Designing a minibinder against a winged helix-turn-helix regulator

The target is a winged helix-turn-helix transcriptional regulator from Sphingomonadales, or possibly one domain of it. The binding site spans helices and loops, mixing hydrophobic and charged side chains.

Target sequence: MSSGQPRFDLVDFGNYISQVNPVIRTTTEAIEALRAFNRFHTQFFGVLEASFMGSGLSLAEARVLFEIARCQPVPASGIQAELGLDAGYLSRMIRRFEASELVYRDRGVDARQRPISLTVKGRDVLGAVDSEVQQDVAASIAHLDSLDRAALVEALQTVTALLSRGKAER

Starting binder, 80 residues: LKKLFDDDDDFDDDDEDDEEFEEEAREMMKQFAKFMSENYGVDEEKVYKQFEKWWKQLDAPNPKDIVEELKFLYKYFGVL

Predicted starting complex, target first:
């Protein structure tokens, strides 16, 4: 594939440079853009409002149930290590989940571990949370045509890739 | 506020202690709501009411759970 760059026609060169050279951004501008996006994202999707109001779960509660779904059967220590929750809070939360029949523990296997798994009711609660989020997201993008949806997916994948590069170093 | 953050655990059954913890928890929820408004531009009163709704639906809540949930939320939103 040839580069297709212009020769030394001044007018054509100016047009070429404008189209192929992206705007260079300072570190400060990148920080400001990311903070503005975080503000937009929080307001637009209502992260606290949509995820918690519809389910009755706090953020930590939802994250614990999702971690159990991902890793079940899982001991409480595994959940704590992944999420960094206070041991007392996690213990009281799991007791509430047991009392609400969202999770169960294997009482007869290994007393050191007593791994935790979701009940059918727990899976149904998580499914309802996921369904509400999906409905809200679908409504938010219902006005996009196929080209706009493709552009949205590409933009989100780019942001994720860029931000993920540094996470392994933490 | 200091009573909720001290290592000294007071587990008395006194109703006055429960009211003090509840008031301190409400103040911390207000502080978080203000943090969210200042840093993310969300409606401060709406954030506070979401917290209050969650806490009030708990059966026999431990005020320390408010503190631990708030710690998790500050971690999630990248405490500045």
């Amino acid at each position: 594939m040839s580069s297709g760059q212009p020769r030394f026609d001044l007018v054509d060169f100016g047009n070429y440079i404008s189209q192929v050279n992206p705007v260079i951004r300072t570190t400060t501008e990148a920080i400001e853009a990311l903070r503005a996006f975080n503000r937009f994202h929080t307001q637009f999707f209502g992260v606290l409002e949509a995820s918690f109001m519809g389910s009755g779960l706090s953020l930590a509660e939802a994250r614990v149930l999702f971690e159990i779904a991902r890793c079940q059967p899982v001991p409480a220590s595994g959940i704590q290590a992944e999420l960094g929750l206070d041991a007392g809070y996690l213990s009281r939360m799991i007791r509430r989940f047991e009392a609400s029949e969202l999770v169960y523990r294997d009482r007869g296997v290994d007393a050191r571990q007593r791994p935790i798994s979701l009940t059918v009711k727990g899976r149904d609660v998580l499914g309802a949370v996921d369904s509400e989020v999906q409905q809200d997201v679908a409504a938010s993008i219902a006005h996009l045509d196929s080209l706009d949806r493709a552009a949205l997916v590409e933009a989100l994948q780019t942001v994720t890739a860029l931000l993920s590069r540094g996470k392994a170093e933490r | 506020l200091k009573k909720l953050f001290d290592d000294d655990d007071d587990f008395d059954d006194d109703d006055e202690d429960d009211e003090e913890f509840e008031e301190e928890a409400r103040e911390m929820m207000k502080q978080f709501a203000k943090f969210m408004s200042e840093n993310y531009g969300v409606d401060e009163e709406k954030v506070y009411k979401q917290f209050e709704k969650w806490w009030k639906q708990l059966d026999a809540p431990n005020p320390k759970d408010i503190v631990e949930e708030l710690k998790f939320l500050y971690k999630y939103f990248g405490v500045l």

All structures and binding effects here are predicted by computation rather than measured. Target residues are labelled as such, and all others belong to the binder. Each variant is built on, and compared with, the best design so far, called the template.

Q50->K + N62->P + E68->Y + K75->R alters residues around the interface. Q50 rests on target M53, N62 on target R92, and E68 on target Y89 and the like-charged D86, while K75 grazes target L83 and G84. With these replacements, binding should weaken. The binder shifts: K50 meets target E49, P62 makes little contact, Y68 keeps its neighbours, and R75 hydrogen-bonds to the backbone of target L83 and G84. Lost packing, including that of F72 on target R63, may outweigh the gains.

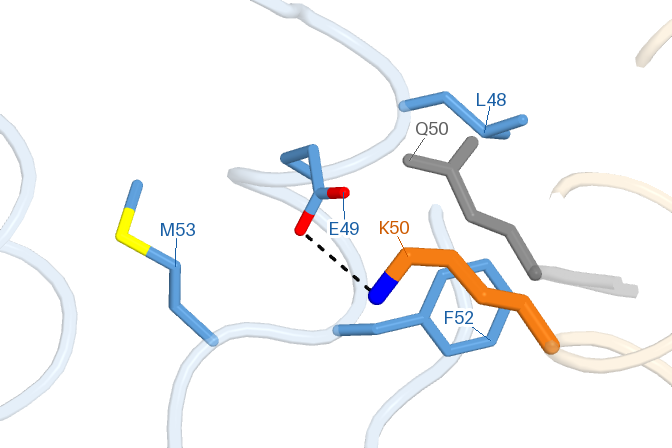
Q50->K near target E49 and M53, with the old side chain gray, the new one orange and target residues blue. Only one of the repeated predictions is pictured each time, with dashes for its possible hydrogen bonds; the text goes by what most predictions agree on, which may be fewer bonds.

E69->P + L73->M changes helix 3. E69 hydrogen-bonds to target S58 and Y89 and to the backbone of target L59 and A60, and L73 lies against target L59. The pair is predicted to render the binder far less potent. No reliable bound arrangement emerges, probably because proline cannot make those bonds and tends to break helices.

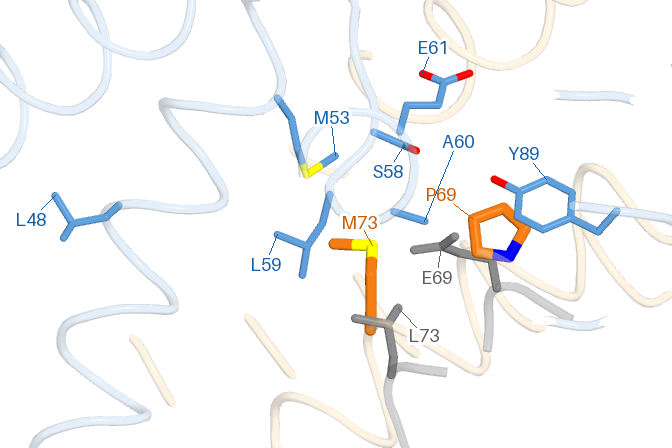
E69->P + L73->M near target S58, L59, A60 and Y89.

In D15->E + W54->A, D15 has no lasting target contact, whereas W54 in helix 2 covers target S58 and hydrogen-bonds to target E61. Affinity is estimated to be lower than the template's. A54 only brushes target F52, so the missing indole ring is the likelier cause.

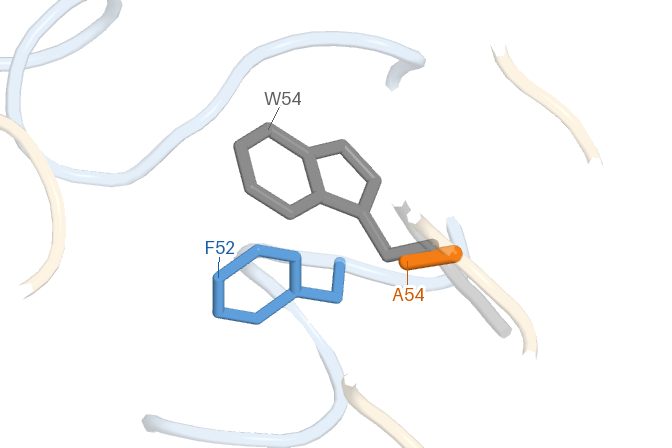
W54->A near target F52, with the old binder laid onto the new pose.

F51->L + L58->R replaces a helix 2 residue with no steady contact and a loop residue that skims target E61 and R96. The predicted binding verdict is favorable. In a shifted pose, L51 meets target M53, R58 forms a salt bridge with target E61, and the Y40 backbone bonds to target Q43. These gains plausibly outweigh repulsion between R58 and target R96. Both replacements enter the template.

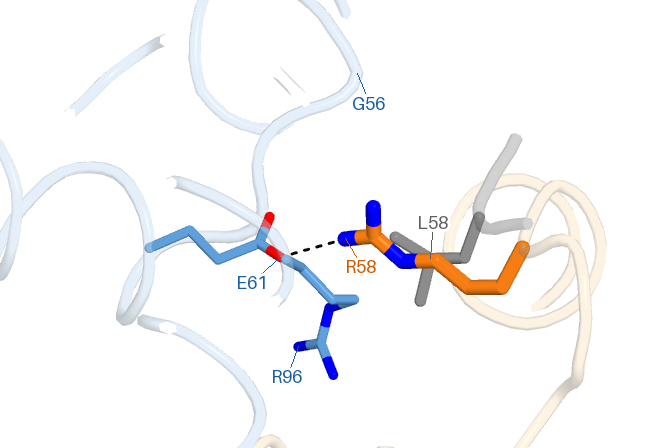
L58->R near target G56, E61 and R96.

L51->F + N62->Q + E68->A + E69->Q involves L51 on target M53, N62 near target R92, E68 beside target D86, and the E69 hydrogen bonds. Once it is applied, binding should weaken sharply. The binder cannot be placed with confidence. Glutamine has glutamate's reach but no charge, which may make it a poorer partner for the target's backbone amides, though the other replacements could contribute.

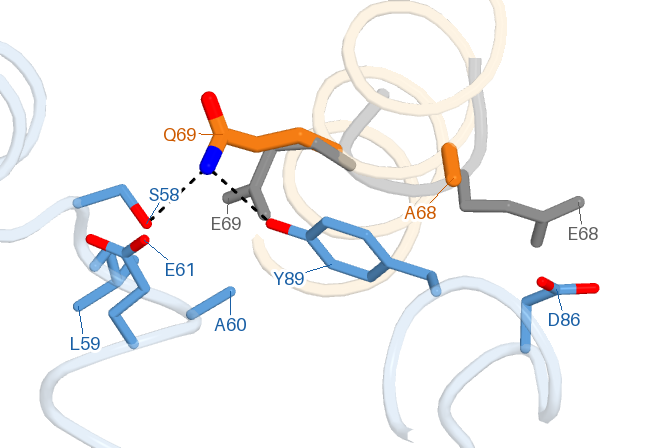
E69->Q + E68->A near target S58, L59, A60, D86 and Y89.

Q57->H + D65->Y replaces a loop residue bonded to the backbone of target G56 and a helix 3 aspartate paired with target R92 and R96. It is expected to make the binder much less potent. No dependable pose results, perhaps because tyrosine offers those arginines no countercharge.

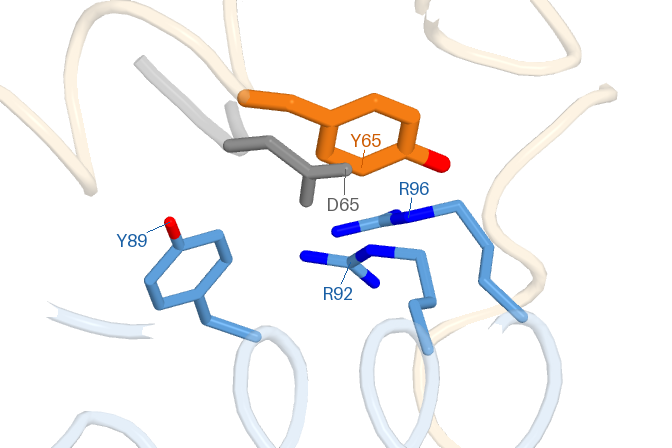
D65->Y near target Y89, R92 and R96.

E68->H + K75->R starts from E68 against target D86 and Y89, and K75 bonded to the backbone of target G84. Estimated affinity is close to that of the template, which is retained. Both new residues keep these contacts as the pose shifts, and W54 reaches target Y89. Relieving the repulsion from target D86 brings no evident net benefit in this pairing.

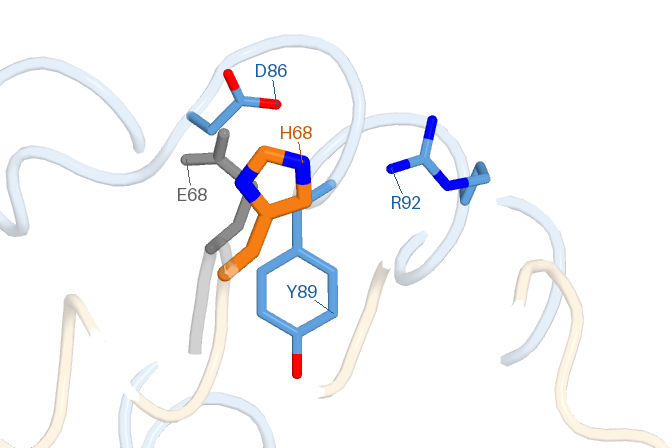
E68->H near target D86, Y89 and R92.

R58->P + D65->R + E69->D + F72->W affects the R58 and D65 salt bridges, the E69 hydrogen bonds, and F72's seat on target L59, A60, R63 and L85. The computed verdict is strongly unfavorable, with no trustworthy pose. R65 would face target arginines, and D69 may be too short to reach glutamate's partners.

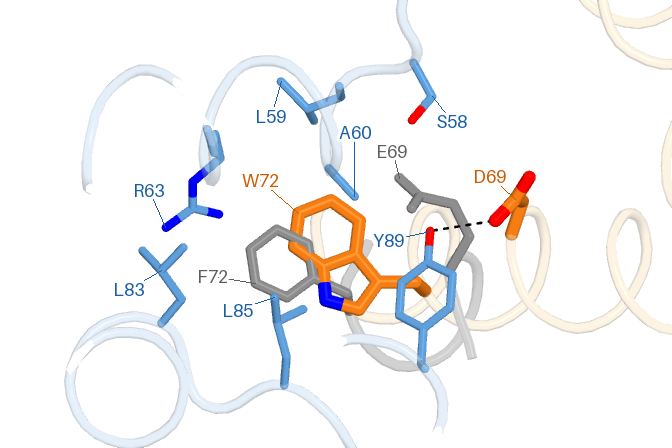
E69->D + F72->W near target S58, L59, R63, L85 and Y89.

In Y40->F + K46->E + W54->A + V67->I, Y40 of helix 1 lies on target R39 and T42, K46 pairs with target E49, and W54 covers target L57, S58 and E61. V67 has no stable contact. With this set, binding should weaken. F40 preserves the tyrosine's contacts, but E46 and A54 disengage and E69 loses packing as the binder moves, which points to the two helix 2 replacements.

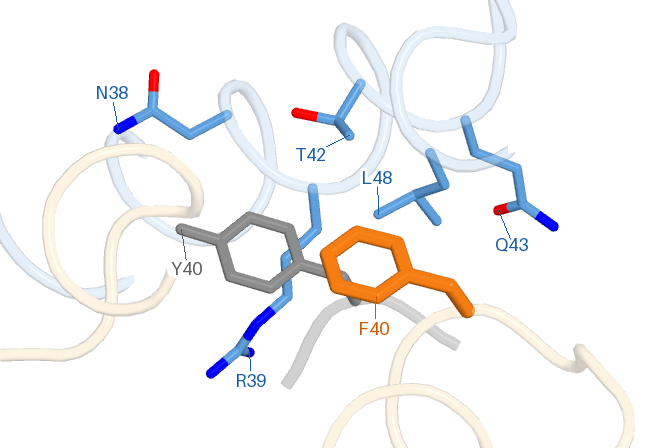
Y40->F near target R39, T42 and Q43.

M36->F + L51->M + K75->N + F77->I changes M36 on target L48, L51 on target M53, K75 at target G84, and F77 on target V47 and L48. It leaves the binder far less potent in the prediction. F36 keeps its contact, but M51 and N75 lose theirs, I77 merely grazes target T42, and W54 parts from target L57 and E61. These losses probably add up.

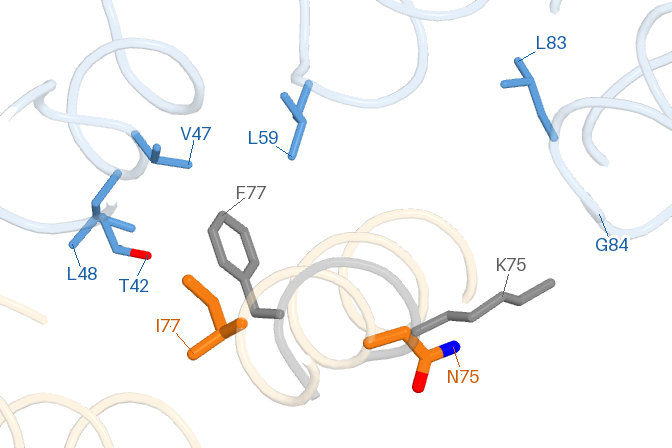
F77->I + K75->N near target T42, V47, L48 and G84.

Q50->I + D65->I replaces polar residues that meet target M53 and target R92 and R96, respectively. Affinity is estimated to be far below the template's, and the bound position is unresolved. Isoleucine cannot supply aspartate's salt bridges, a likely reason.

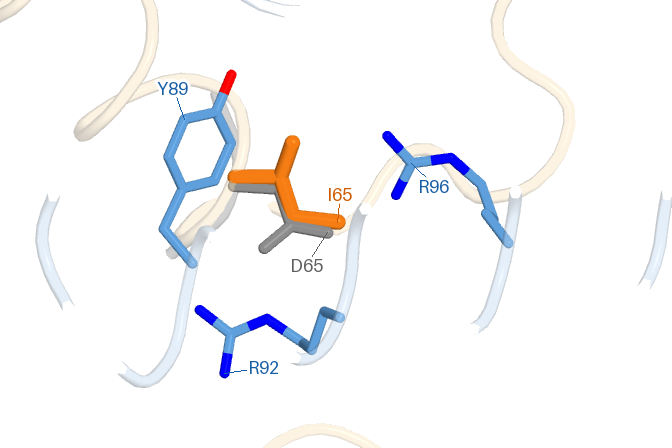
D65->I near target Y89, R92 and R96.

K46->E + W54->A + Q57->E + E68->Y alters residues whose partners include, in order, target E49, E61, G56 and D86. The modelled verdict is strongly unfavorable. The pose shifts, E46 and E57 lose contact, A54 meets target A50, and Y68 stays on target D86 and Y89. E69 also loses its bond to the backbone of target L59, suggesting that disruption around helix 2 spreads to helix 3.

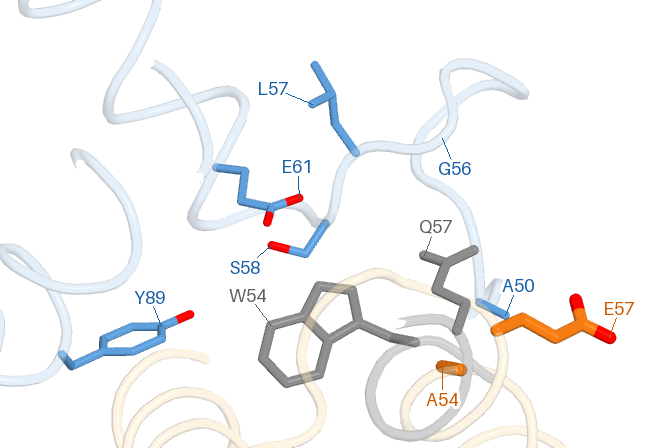
W54->A + Q57->E near target A50, G56, S58 and E61.

In G41->S + F72->W + L73->V + L80->N, F72 and L73 both press on target L59, while G41 lightly touches target Q43 and L80 skims target R35 and N38. When these are applied, binding should weaken. W72 and V73 keep their packing partners, and W72 adds a bond to the backbone of target L83. N80 makes no steady contact and Y40 loses its bond to target Q43, but the contacts explain the decline only partly.

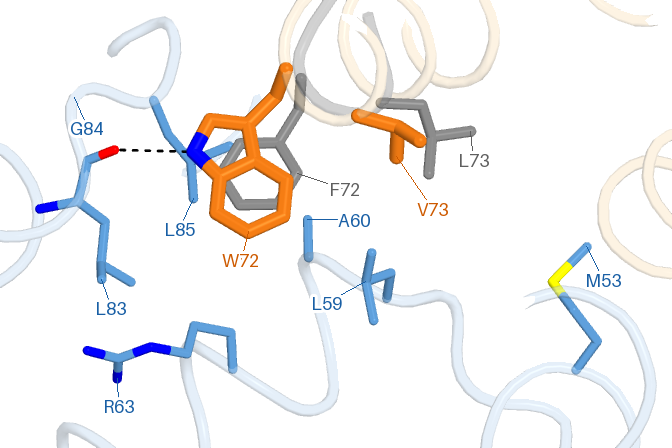
F72->W + L73->V near target L59, R63, L83 and L85.

Y40->F + E68->H + L73->M + F77->Y replaces Y40 on target R39 and T42, E68 beside target D86, L73 on target L59, and F77 on target V47 and L48. The set is predicted to render the binder more potent. F40 now rests on target T42 and Q43, Y77 spans target T42 and L59, and H68 and M73 keep the earlier partners. W54 gains target Y89, while R58 loses its salt bridge. Better packing around target T42 and L59 may be responsible, though no replacement is tested alone. All four join the template.

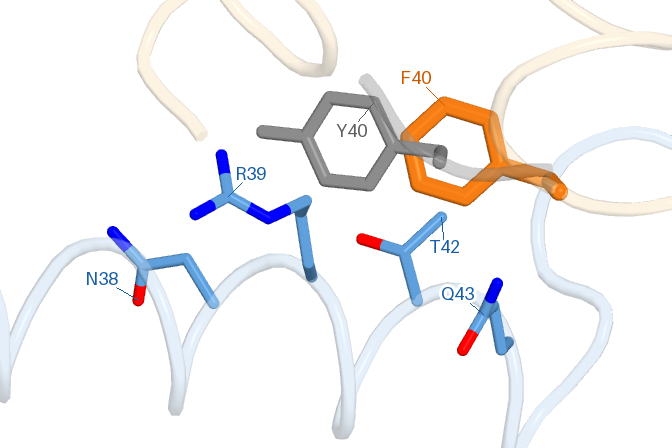
Y40->F near target N38, R39, T42 and Q43.

W54->A + N62->P removes the ring lying on target S58, E61 and Y89 and alters the loop residue touching target R92. Estimated affinity is far lower than the template's. No convincing pose is found, plausibly because the indole is gone and proline constrains the loop.

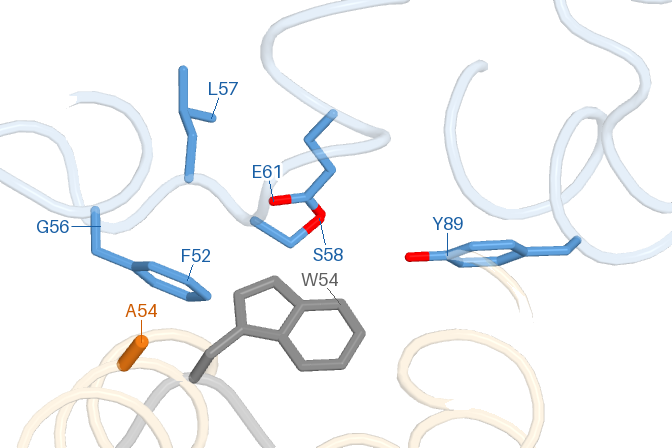
W54->A near target S58, E61 and Y89, with the variant laid onto the template's pose.

In D9->S + L51->F + D65->N + Y76->E, D9 and L51 have no steady contact in this template, D65 pairs with target R92, and Y76 lies on target L59. The predicted verdict is strongly unfavorable. F51 reaches target F52, and salt bridges link E76 to target R63 and R58 to target E61. However, N65 holds target R92 by only a hydrogen bond, and W54 leaves target Y89. Neutralizing position 65 and placing a charge against a leucine may cost more than the new bridges return.

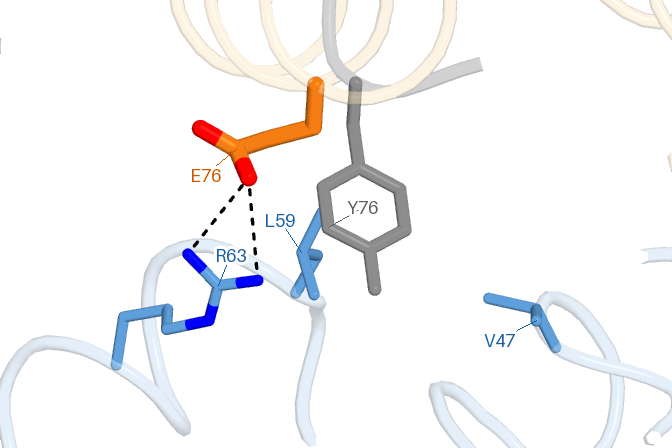
Y76->E near target V47, L59 and R63.

D7->S + Q57->D + N62->R + Y76->F involves D7, with no lasting contact, Q57 skimming target G56 and R96, N62 on target R92, and Y76 on target L59. With these replacements, binding should weaken. F76 retains target L59, but D57 is disengaged, R62 sits near the like-charged target R92, and L80 loses target R35 and N38 as the pose shifts. Repulsion and the loosened C-terminus are plausible causes.

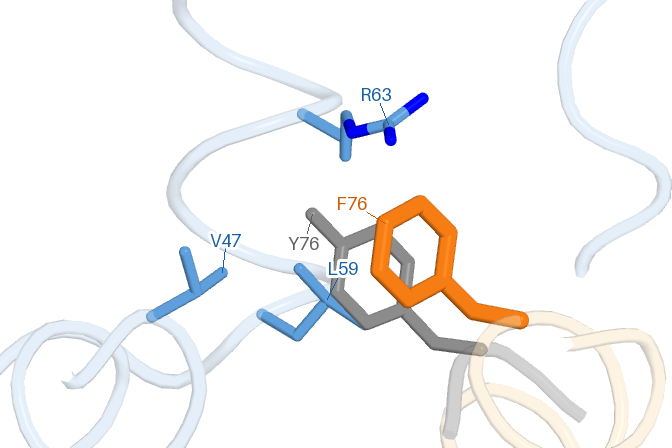
Y76->F near target V47, L59 and R63.

The best design overall carries Y40->F + F51->L + L58->R + E68->H + L73->M + F77->Y. It is predicted to bind better than the start, with a confidently modelled interface.

Final sequence: LKKLFDDDDDFDDDDEDDEEFEEEAREMMKQFAKFMSENFGVDEEKVYKQLEKWWKQRDAPNPKDIVHELKFMYKYYGVL

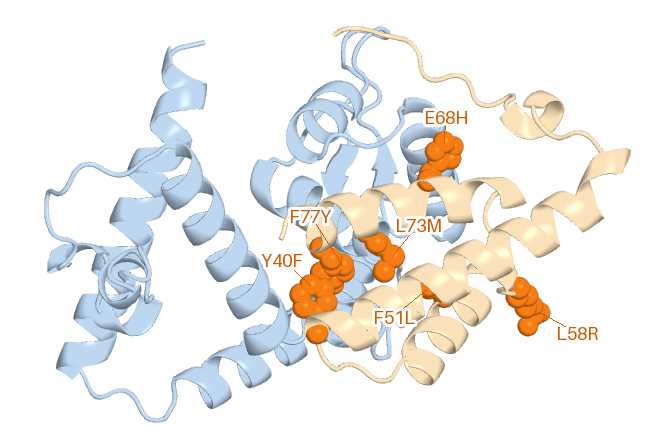
The final complex, with the target pale blue, the binder pale orange and side chains that differ from the start as orange spheres.

The predictions favor three anchors, each inferred from combined replacements: glutamate at 69 for target S58, Y89 and the backbone of target L59 and A60; aspartate at 65 for target R92; and tryptophan at 54 over target S58 and E61. Around them, they favor aromatic or hydrophobic side chains at 40, 72, 73, 76 and 77, covering target T42 and L59. Position 68 accepts glutamate or histidine. They disfavor sets that shrink W54, remove the charge at 65, alter E69 even conservatively, or place a positive charge beside target R92 or an acid at 76.